User: The target is an AlpA family transcriptional regulator from Betaproteobacteria: MFSNKSETIPEALKNFDQLPDTANVRQPVVQALYACSPASVWRGVNAGRIPKPRKLSPRTTCWNVGELRAALIAAGNQGA

The starting antibody Fv, numbered sequentially along each chain, is: VH: QVQLQESGPGLVKPSQTLSLTCSFSGFADPSYYFDLGWIRQPSGKGLEWLAYIRQRGDAYYNPSLKSRLTISKDTSKNQVSLKITSVTAADTAVYFCARAVARVFYYWGQGTLVTVSS VL: DIQMTQSTSSLSASVGDRVTITCRASQRISNKVAWYQQKPGKAVKLLIYYGSRLASGVPSRFSGSGSGTDYTLTISSLQQEDFATYFCQQTYNSTVTFGQGTKLEIK

Predicted complex (target, then binder):
Amino acid sequence: MFSNKSETIPEALKNFDQLPDTANVRQPVVQALYACSPASVWRGVNAGRIPKPRKLSPRTTCWNVGELRAALIAAGNQGA
Amino acid sequence: QVQLQESGPGLVKPSQTLSLTCSFSGFADPSYYFDLGWIRQPSGKGLEWLAYIRQRGDAYYNPSLKSRLTISKDTSKNQVSLKITSVTAADTAVYFCARAVARVFYYWGQGTLVTVSS
Amino acid sequence: DIQMTQSTSSLSASVGDRVTITCRASQRISNKVAWYQQKPGKAVKLLIYYGSRLASGVPSRFSGSGSGTDYTLTISSLQQEDFATYFCQQTYNSTVTFGQGTKLEIK
């Protein structure tokens, strides 16, 4: 999160630390984790920076929490 | 390159309040979600977690020390602070700040020594 | 709160040895374990998280395993640079706890 942003993290991120690795989250949570637009989420997925989503049902796209955590850790370690 | 730099007083007298600051800079992408925590290590001993603060500002504390601890975040300065009240010799330790996601501390500062002595 | 116990405080080993360091949780923690390496004068380094995932830049001779309450860190062929203190940590709940540490010394 940039210090000068006027928008707040979605309420779903409030409990992110408590979610099990097997849980799934929807796109607004992913946008908050990477501080990016909907389009930037999909660019990140196509580039391999953001994990690929899953379909829980034909109309429900989600991301696995454990995979998101691993991706954030990996990105933080690559700052060298 | 991500950098974390602890800053503290070096020497503190018993009963005083210890104030520590963690400054962070040099992130490849500073907008990505992470939390910051404080861990300490007395000489020759193990690691003791003190607190962490989520990027949202929610704070979590070691229950055995909670009454003496305050963690706070100043996003305008890229700093996280820890205060420990009523210090004793038992608070003498190296203090680390560390970057975390879901309680995995994947990047640690070098640590700063604080000695509590009269 | 979840206690993490490293019953061995120190181990002696030689370069080339296979080394196993153990950690026991006071309850089941679903592989929510991290392992850290600490050398004197150096920053603490994450090795393993979620029980068995290798952190970026960590040599493949390090591995983590275990389930339920019992977890291990294994170094398959010990190198000179691996002499350090190793800590386990549960990542299961918000009250973070570490094991006491196991110091790996040259024999």

All structures and binding outcomes here are computed predictions, not measurements.

The first variant has leucine in place of heavy-chain Ala102, which touches target Arg69, and asparagine in place of heavy-chain Tyr106, which rests against target Ile73 and Gly76. Does it enhance binding?

Reply: No, it reduces predicted binding. The leucine adds target Phe16, while the asparagine hydrogen-bonds to the Ile73 backbone but leaves Gly76. The antibody shifts, and heavy-chain Arg54 loses its bonds to the target backbone, which may outweigh the gains.

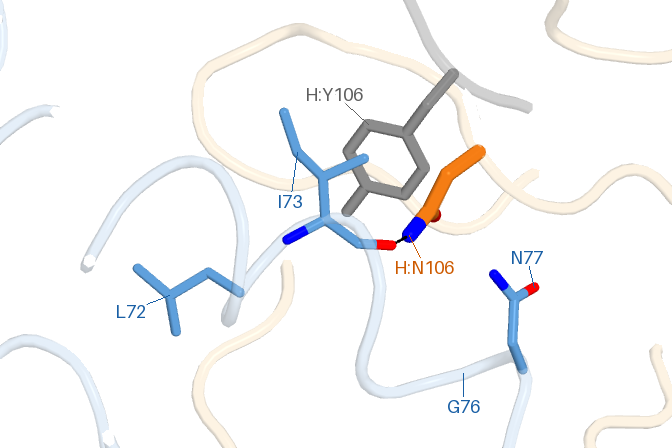
Asparagine in place of heavy-chain Tyr106 near target Ile73 and Gly76, with the old side chain gray, the new orange and target residues blue. In every panel, a dashed line is a polar contact in that particular model; the text goes by what most predictions agree on, which may be fewer bonds.

User: Heavy-chain Tyr33 touches target Leu13 and Leu33, and heavy-chain Arg56 meets target Pro10, Leu13 and Lys14. Is a variant with leucine in place of Tyr33 and tyrosine in place of Arg56 a stronger binder?

Reply: No, it is predicted to be far weaker, with no reliable placement on the target. Losing the ring's packing or arginine's hydrogen bond to the Pro10 backbone could be responsible.

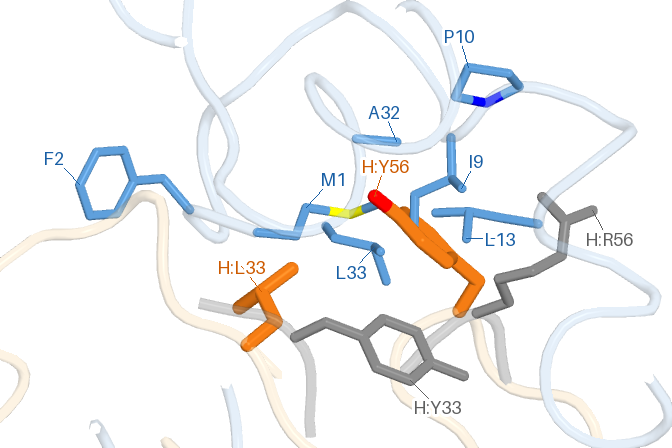
Heavy-chain Leu33 and Tyr56, overlaid on the baseline pose near target Pro10, Leu13 and Leu33.

User: Heavy-chain Tyr32 lies against target Tyr34, Leu72 and Ala75. With phenylalanine in its place, is binding tighter, looser or the same?

Reply: Looser, in the prediction. The ring keeps target Tyr34 and Ala75 but loses Leu72, so the hydroxyl may help position a ring here.

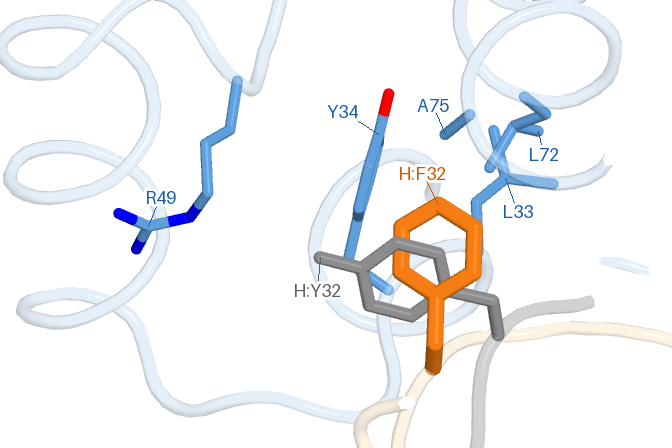
Phenylalanine in place of heavy-chain Tyr32, near target Tyr34, Leu72 and Ala75.

User: Take leucine in place of that same Tyr32, plus tryptophan in place of light-chain Tyr50, which touches target Asp21 and Arg69. Would this bind less well than the baseline?

Reply: No, it is expected to bind about as well. In a shifted pose, leucine keeps only target Tyr34, while the broader tryptophan adds target Gly66 and Ala70. Gains and losses may cancel, and the baseline stays.

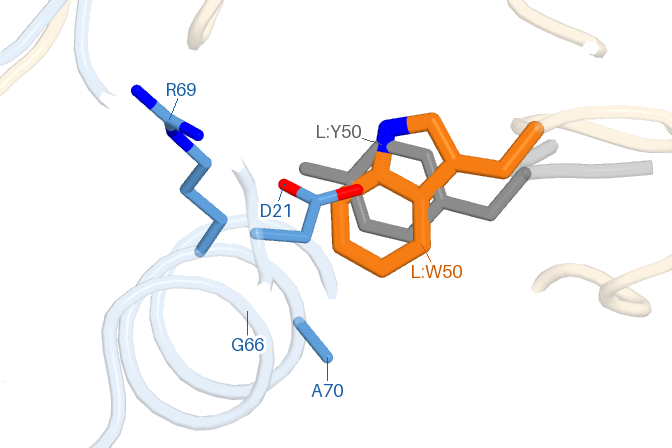
Tryptophan in place of light-chain Tyr50, near target Asp21, Gly66, Arg69 and Ala70.

User: Next is tryptophan in place of heavy-chain Tyr33, the partner of target Leu13 and Leu33, with leucine in place of light-chain Ser94, which has no lasting contact. What's the effect?

Reply: Negative, by prediction. No dependable pose emerges. Tryptophan may be too bulky for tyrosine's spot, though the leucine could also contribute.

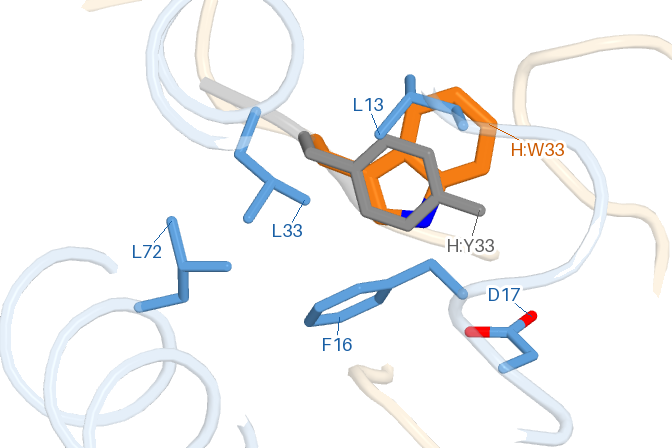
Tryptophan in place of heavy-chain Tyr33, near target Leu13, Phe16 and Leu33.

User: Heavy-chain Asp35 sits near the like-charged target Asp17, which heavy-chain Tyr52 grazes. Does lysine in place of both Asp35 and Tyr52 enhance binding?

Reply: No, it reduces predicted binding and leaves the pose uncertain. Positive charge might seem to suit target Asp17, so the contacts don't explain this result.

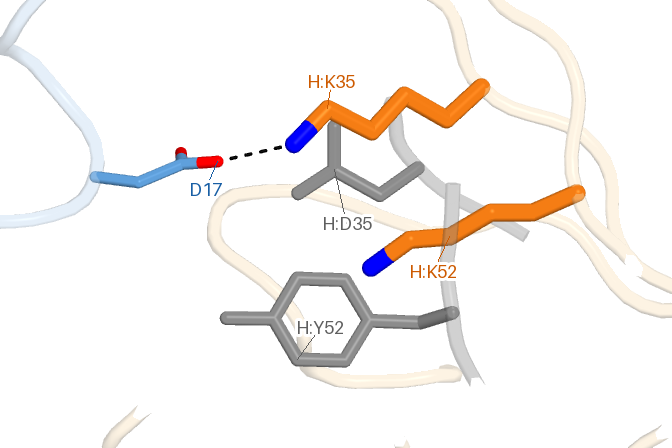
Lysines in place of heavy-chain Asp35 and Tyr52, near target Asp17.

User: Light-chain Lys32 forms a salt bridge with target Asp21, close to target Arg69, and light-chain Ser56 brushes target Asn77. Does isoleucine in place of Lys32, with glutamine in place of Ser56, make a stronger binder?

Reply: No, the prediction is a far weaker one, without a settled pose. Isoleucine cannot form the salt bridge, a plausible cause, although the glutamine's part is unknown.

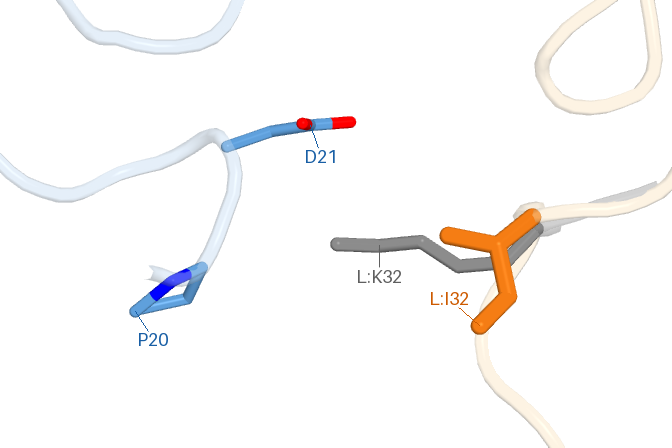
Isoleucine in place of light-chain Lys32, overlaid on the baseline pose near target Pro20 and Asp21.

User: Heavy-chain Arg103 hydrogen-bonds to the target's Asp17 backbone. Give a verdict on lysine in its place, with glycine in place of the noncontacting light-chain Ser94: tighter, looser or the same?

Reply: Looser, as modelled. Neither new residue holds a contact, and heavy-chain Arg56 leaves target Leu13. Lysine may lack arginine's reach, or glycine may loosen its own loop.

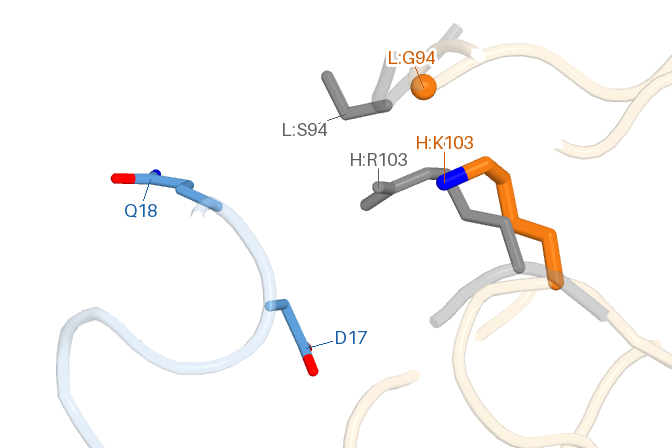
Lysine in place of heavy-chain Arg103 and glycine in place of light-chain Ser94, with target Asp17 and Gln18.

User: Heavy-chain Arg54 pairs with target Asp17 and bonds to the backbone of target Leu13 and Lys14. Would lysine in its place, with methionine in place of light-chain Tyr50, beside target Asp21 and Arg69, bind less well than the baseline?

Reply: No, it is predicted to bind better, and this variant becomes the baseline. Lysine keeps the salt bridge but drops the backbone bonds, and methionine retains only target Arg69. These reduced contacts don't account for the gain.

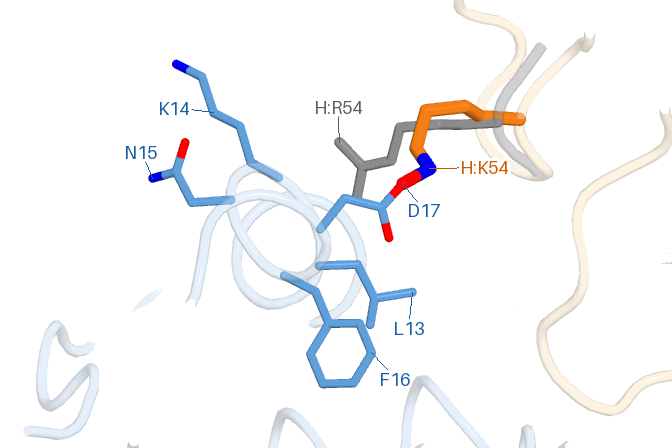
Lysine in place of heavy-chain Arg54, near target Leu13, Lys14 and Asp17.

User: Heavy-chain Ser31 skims target Leu33, Tyr34 and Ala35, and heavy-chain Val101 touches target Arg69. What's the effect of valine in place of Ser31 and methionine in place of Val101?

Reply: Negative, in the prediction. Methionine adds target Leu72 and Ile73, while the new valine remains peripheral. The added packing brings no net benefit, and the contacts don't show why.

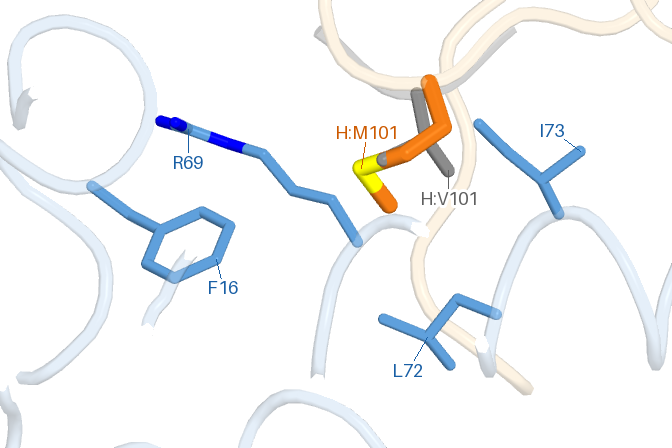
Methionine in place of heavy-chain Val101, near target Arg69, Leu72 and Ile73.

User: Consider threonine in place of that Val101, with asparagine in place of heavy-chain Tyr32, which lies against target Tyr34, Leu72 and Ala75. Does this enhance binding?

Reply: Yes, it enhances predicted binding, and both substitutions join the baseline. Threonine trades target Arg69 for Leu72 and Ile73, while asparagine makes no stable contact. Heavy-chain Val2 and Phe27 now reach target Ala80, and heavy-chain Ala28 forms a backbone bond with target Gly79. Removing the ring may let the loops resettle, but neither substitution can be credited alone.

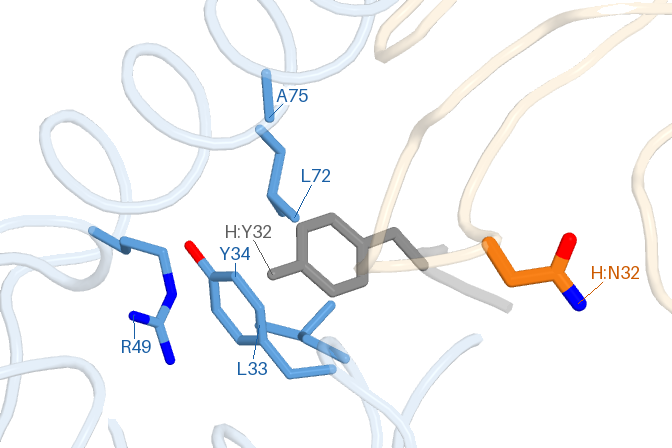
Asparagine in place of heavy-chain Tyr32, near target Leu33, Tyr34 and Leu72.

User: Heavy-chain Phe27 now touches target Ala80, and heavy-chain Tyr106 touches target Gly76 and Asn77. Is a variant with asparagine in place of Phe27 and leucine in place of Tyr106 stronger?

Reply: No, it's a weaker binder by prediction. Leucine keeps tyrosine's partners, but the contacts with target Gly79 and Ala80 disappear. Phenylalanine may have helped organize that edge of the interface.

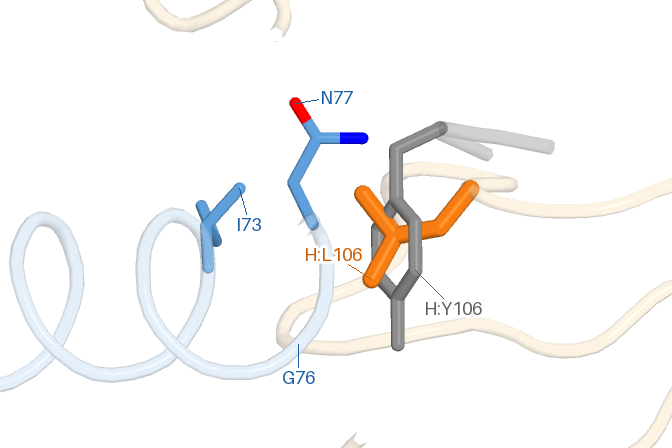
Leucine in place of heavy-chain Tyr106, near target Ile73, Gly76 and Asn77.

User: Give a verdict on tryptophan in place of heavy-chain Lys54, which forms a salt bridge with target Asp17: tighter, looser or the same?

Reply: Tighter, as computed, making this the baseline. Tryptophan lies against target Leu13 and Asp17. Heavy-chain Asn32 now touches that leucine too and hydrogen-bonds to the backbone of target Ala32 and Leu33, although heavy-chain Phe27 leaves target Ala80. The broad ring's packing and these new bonds probably outweigh the lost salt bridge.

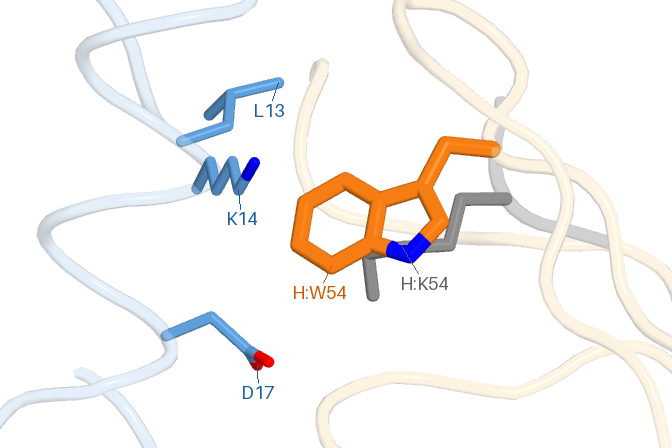
Tryptophan in place of heavy-chain Lys54, near target Leu13, Lys14 and Asp17.

User: Heavy-chain Arg103 now has a salt bridge to target Asp17, and light-chain Ser56 grazes target Asn77 and Gln78. Would tyrosine in place of Arg103, with leucine in place of Ser56, bind less well?

Reply: Yes, far less well in the prediction, with no trustworthy pose. Removing the remaining salt bridge to target Asp17 is a likely cause, though the leucine may share the blame.

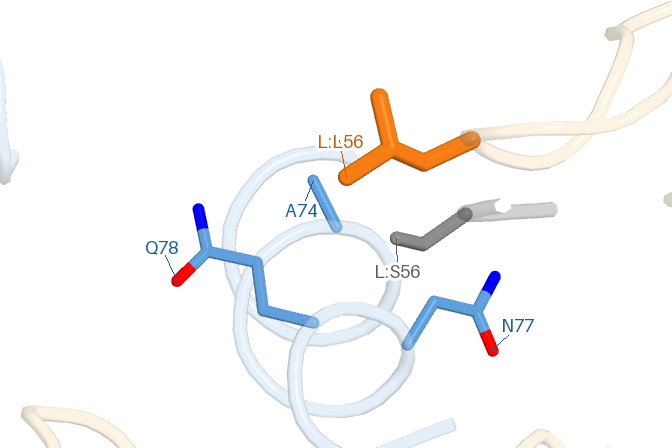
Leucine in place of light-chain Ser56, near target Ala74, Asn77 and Gln78.

User: Heavy-chain Ser31 brushes target Leu33, Tyr34 and Leu72, while heavy-chain Asn32 bonds to target Ala32 and Leu33. What's the effect of aspartate in place of Ser31 and valine in place of Asn32?

Reply: Strongly negative, as modelled. The antibody shifts, valine touches only target Tyr34, and aspartate scarcely reaches target Ala35. Valine's side chain cannot hydrogen-bond, which may matter alongside the added charge.

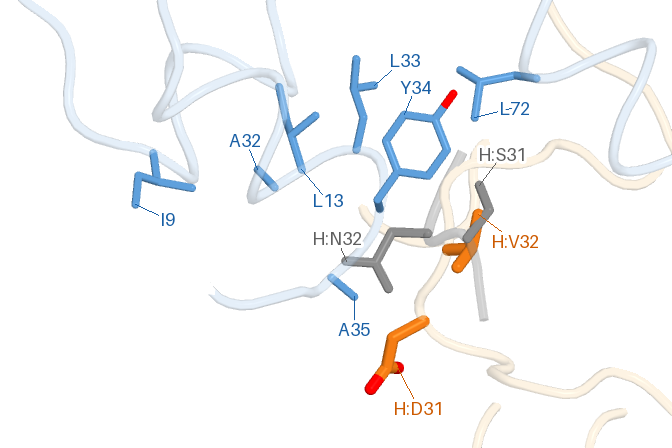
Aspartate and valine in place of heavy-chain Ser31 and Asn32, near target Ala32, Leu33, Tyr34 and Ala35.

User: Heavy-chain Thr101 rests on target Leu72 and Ile73, and light-chain Arg53 on target Ala70. Does aspartate in place of Thr101, with serine in place of Arg53, enhance binding?

Reply: No, it greatly reduces predicted binding, and the placement becomes unreliable. A charge probably suits that hydrophobic patch poorly, and serine may be too short to reach target Ala70.

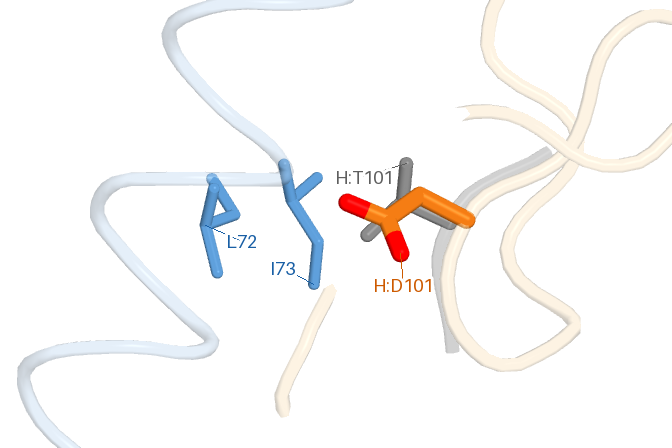
Aspartate in place of heavy-chain Thr101, overlaid on the baseline pose near target Leu72 and Ile73.

User: Heavy-chain Pro30 and Ser31 make only glancing contacts around target Tyr34. Is a variant with methionine in place of Pro30 and valine in place of Ser31 stronger?

Reply: No, it is predicted to be far weaker, with no clear pose. Such light contacts don't explain the loss, but the original residues may shape the loop carrying heavy-chain Asn32 and Tyr33.

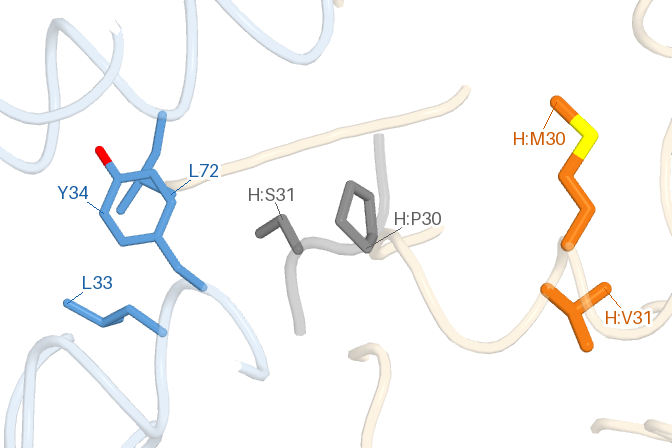
Heavy-chain Met30 and Val31, overlaid on the baseline pose near target Leu33, Tyr34 and Leu72.

User: Take tyrosine in place of heavy-chain Asn32, bonded to target Ala32 and Leu33, and aspartate in place of light-chain Lys32, paired with target Asp21. Tighter, looser or the same?

Reply: Much looser, by prediction. Tyrosine meets target Tyr34 and Ala75 without asparagine's hydrogen bonds, aspartate faces the like-charged Asp21, and heavy-chain Arg103 loses its salt bridge. Repulsion and lost polar contacts probably combine.

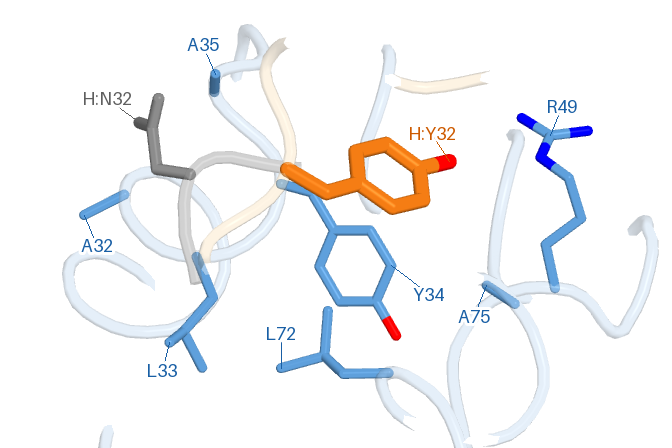
Tyrosine in place of heavy-chain Asn32, near target Ala32, Leu33, Tyr34 and Ala75.

User: Which design ranks best overall?

Reply: The one with asparagine, tryptophan and threonine in place of heavy-chain Tyr32, Arg54 and Val101, respectively, and methionine in place of light-chain Tyr50. It is predicted to bind far better than the start, with a confidently modelled interface.

Its sequence is: VH: QVQLQESGPGLVKPSQTLSLTCSFSGFADPSNYFDLGWIRQPSGKGLEWLAYIWQRGDAYYNPSLKSRLTISKDTSKNQVSLKITSVTAADTAVYFCARATARVFYYWGQGTLVTVSS VL: DIQMTQSTSSLSASVGDRVTITCRASQRISNKVAWYQQKPGKAVKLLIYMGSRLASGVPSRFSGSGSGTDYTLTISSLQQEDFATYFCQQTYNSTVTFGQGTKLEIK

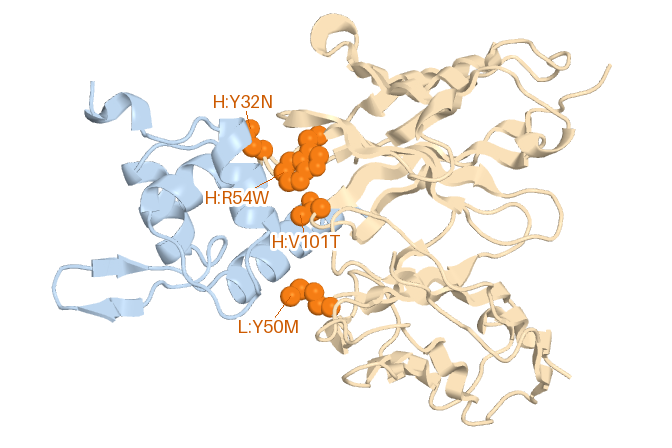
The whole final complex, with the target pale blue, the binder pale orange and side chains that differ from the start as orange spheres.

User: What does this target want from a binder?

Reply: The predictions favor aromatic packing around target Leu13, supplied by heavy-chain Tyr33 and Trp54, with a small polar side chain, heavy-chain Asn32, bonding to the nearby target backbone. Along the target helix bearing Leu72 and Ile73, they favor uncharged partners: compact heavy-chain Thr101 and Val104, heavy-chain Tyr106, and light-chain Tyr49 and Met50. They also favor two well-placed positive charges, heavy-chain Arg103 for target Asp17 and light-chain Lys32 for target Asp21.

They argue against removing those charges, adding lysines at heavy-chain positions 35 and 52, resizing heavy-chain Tyr33, putting an acid at heavy-chain position 101, or disturbing heavy-chain Pro30 and Ser31. These cautions come from paired substitutions, so each residue's share remains an inference.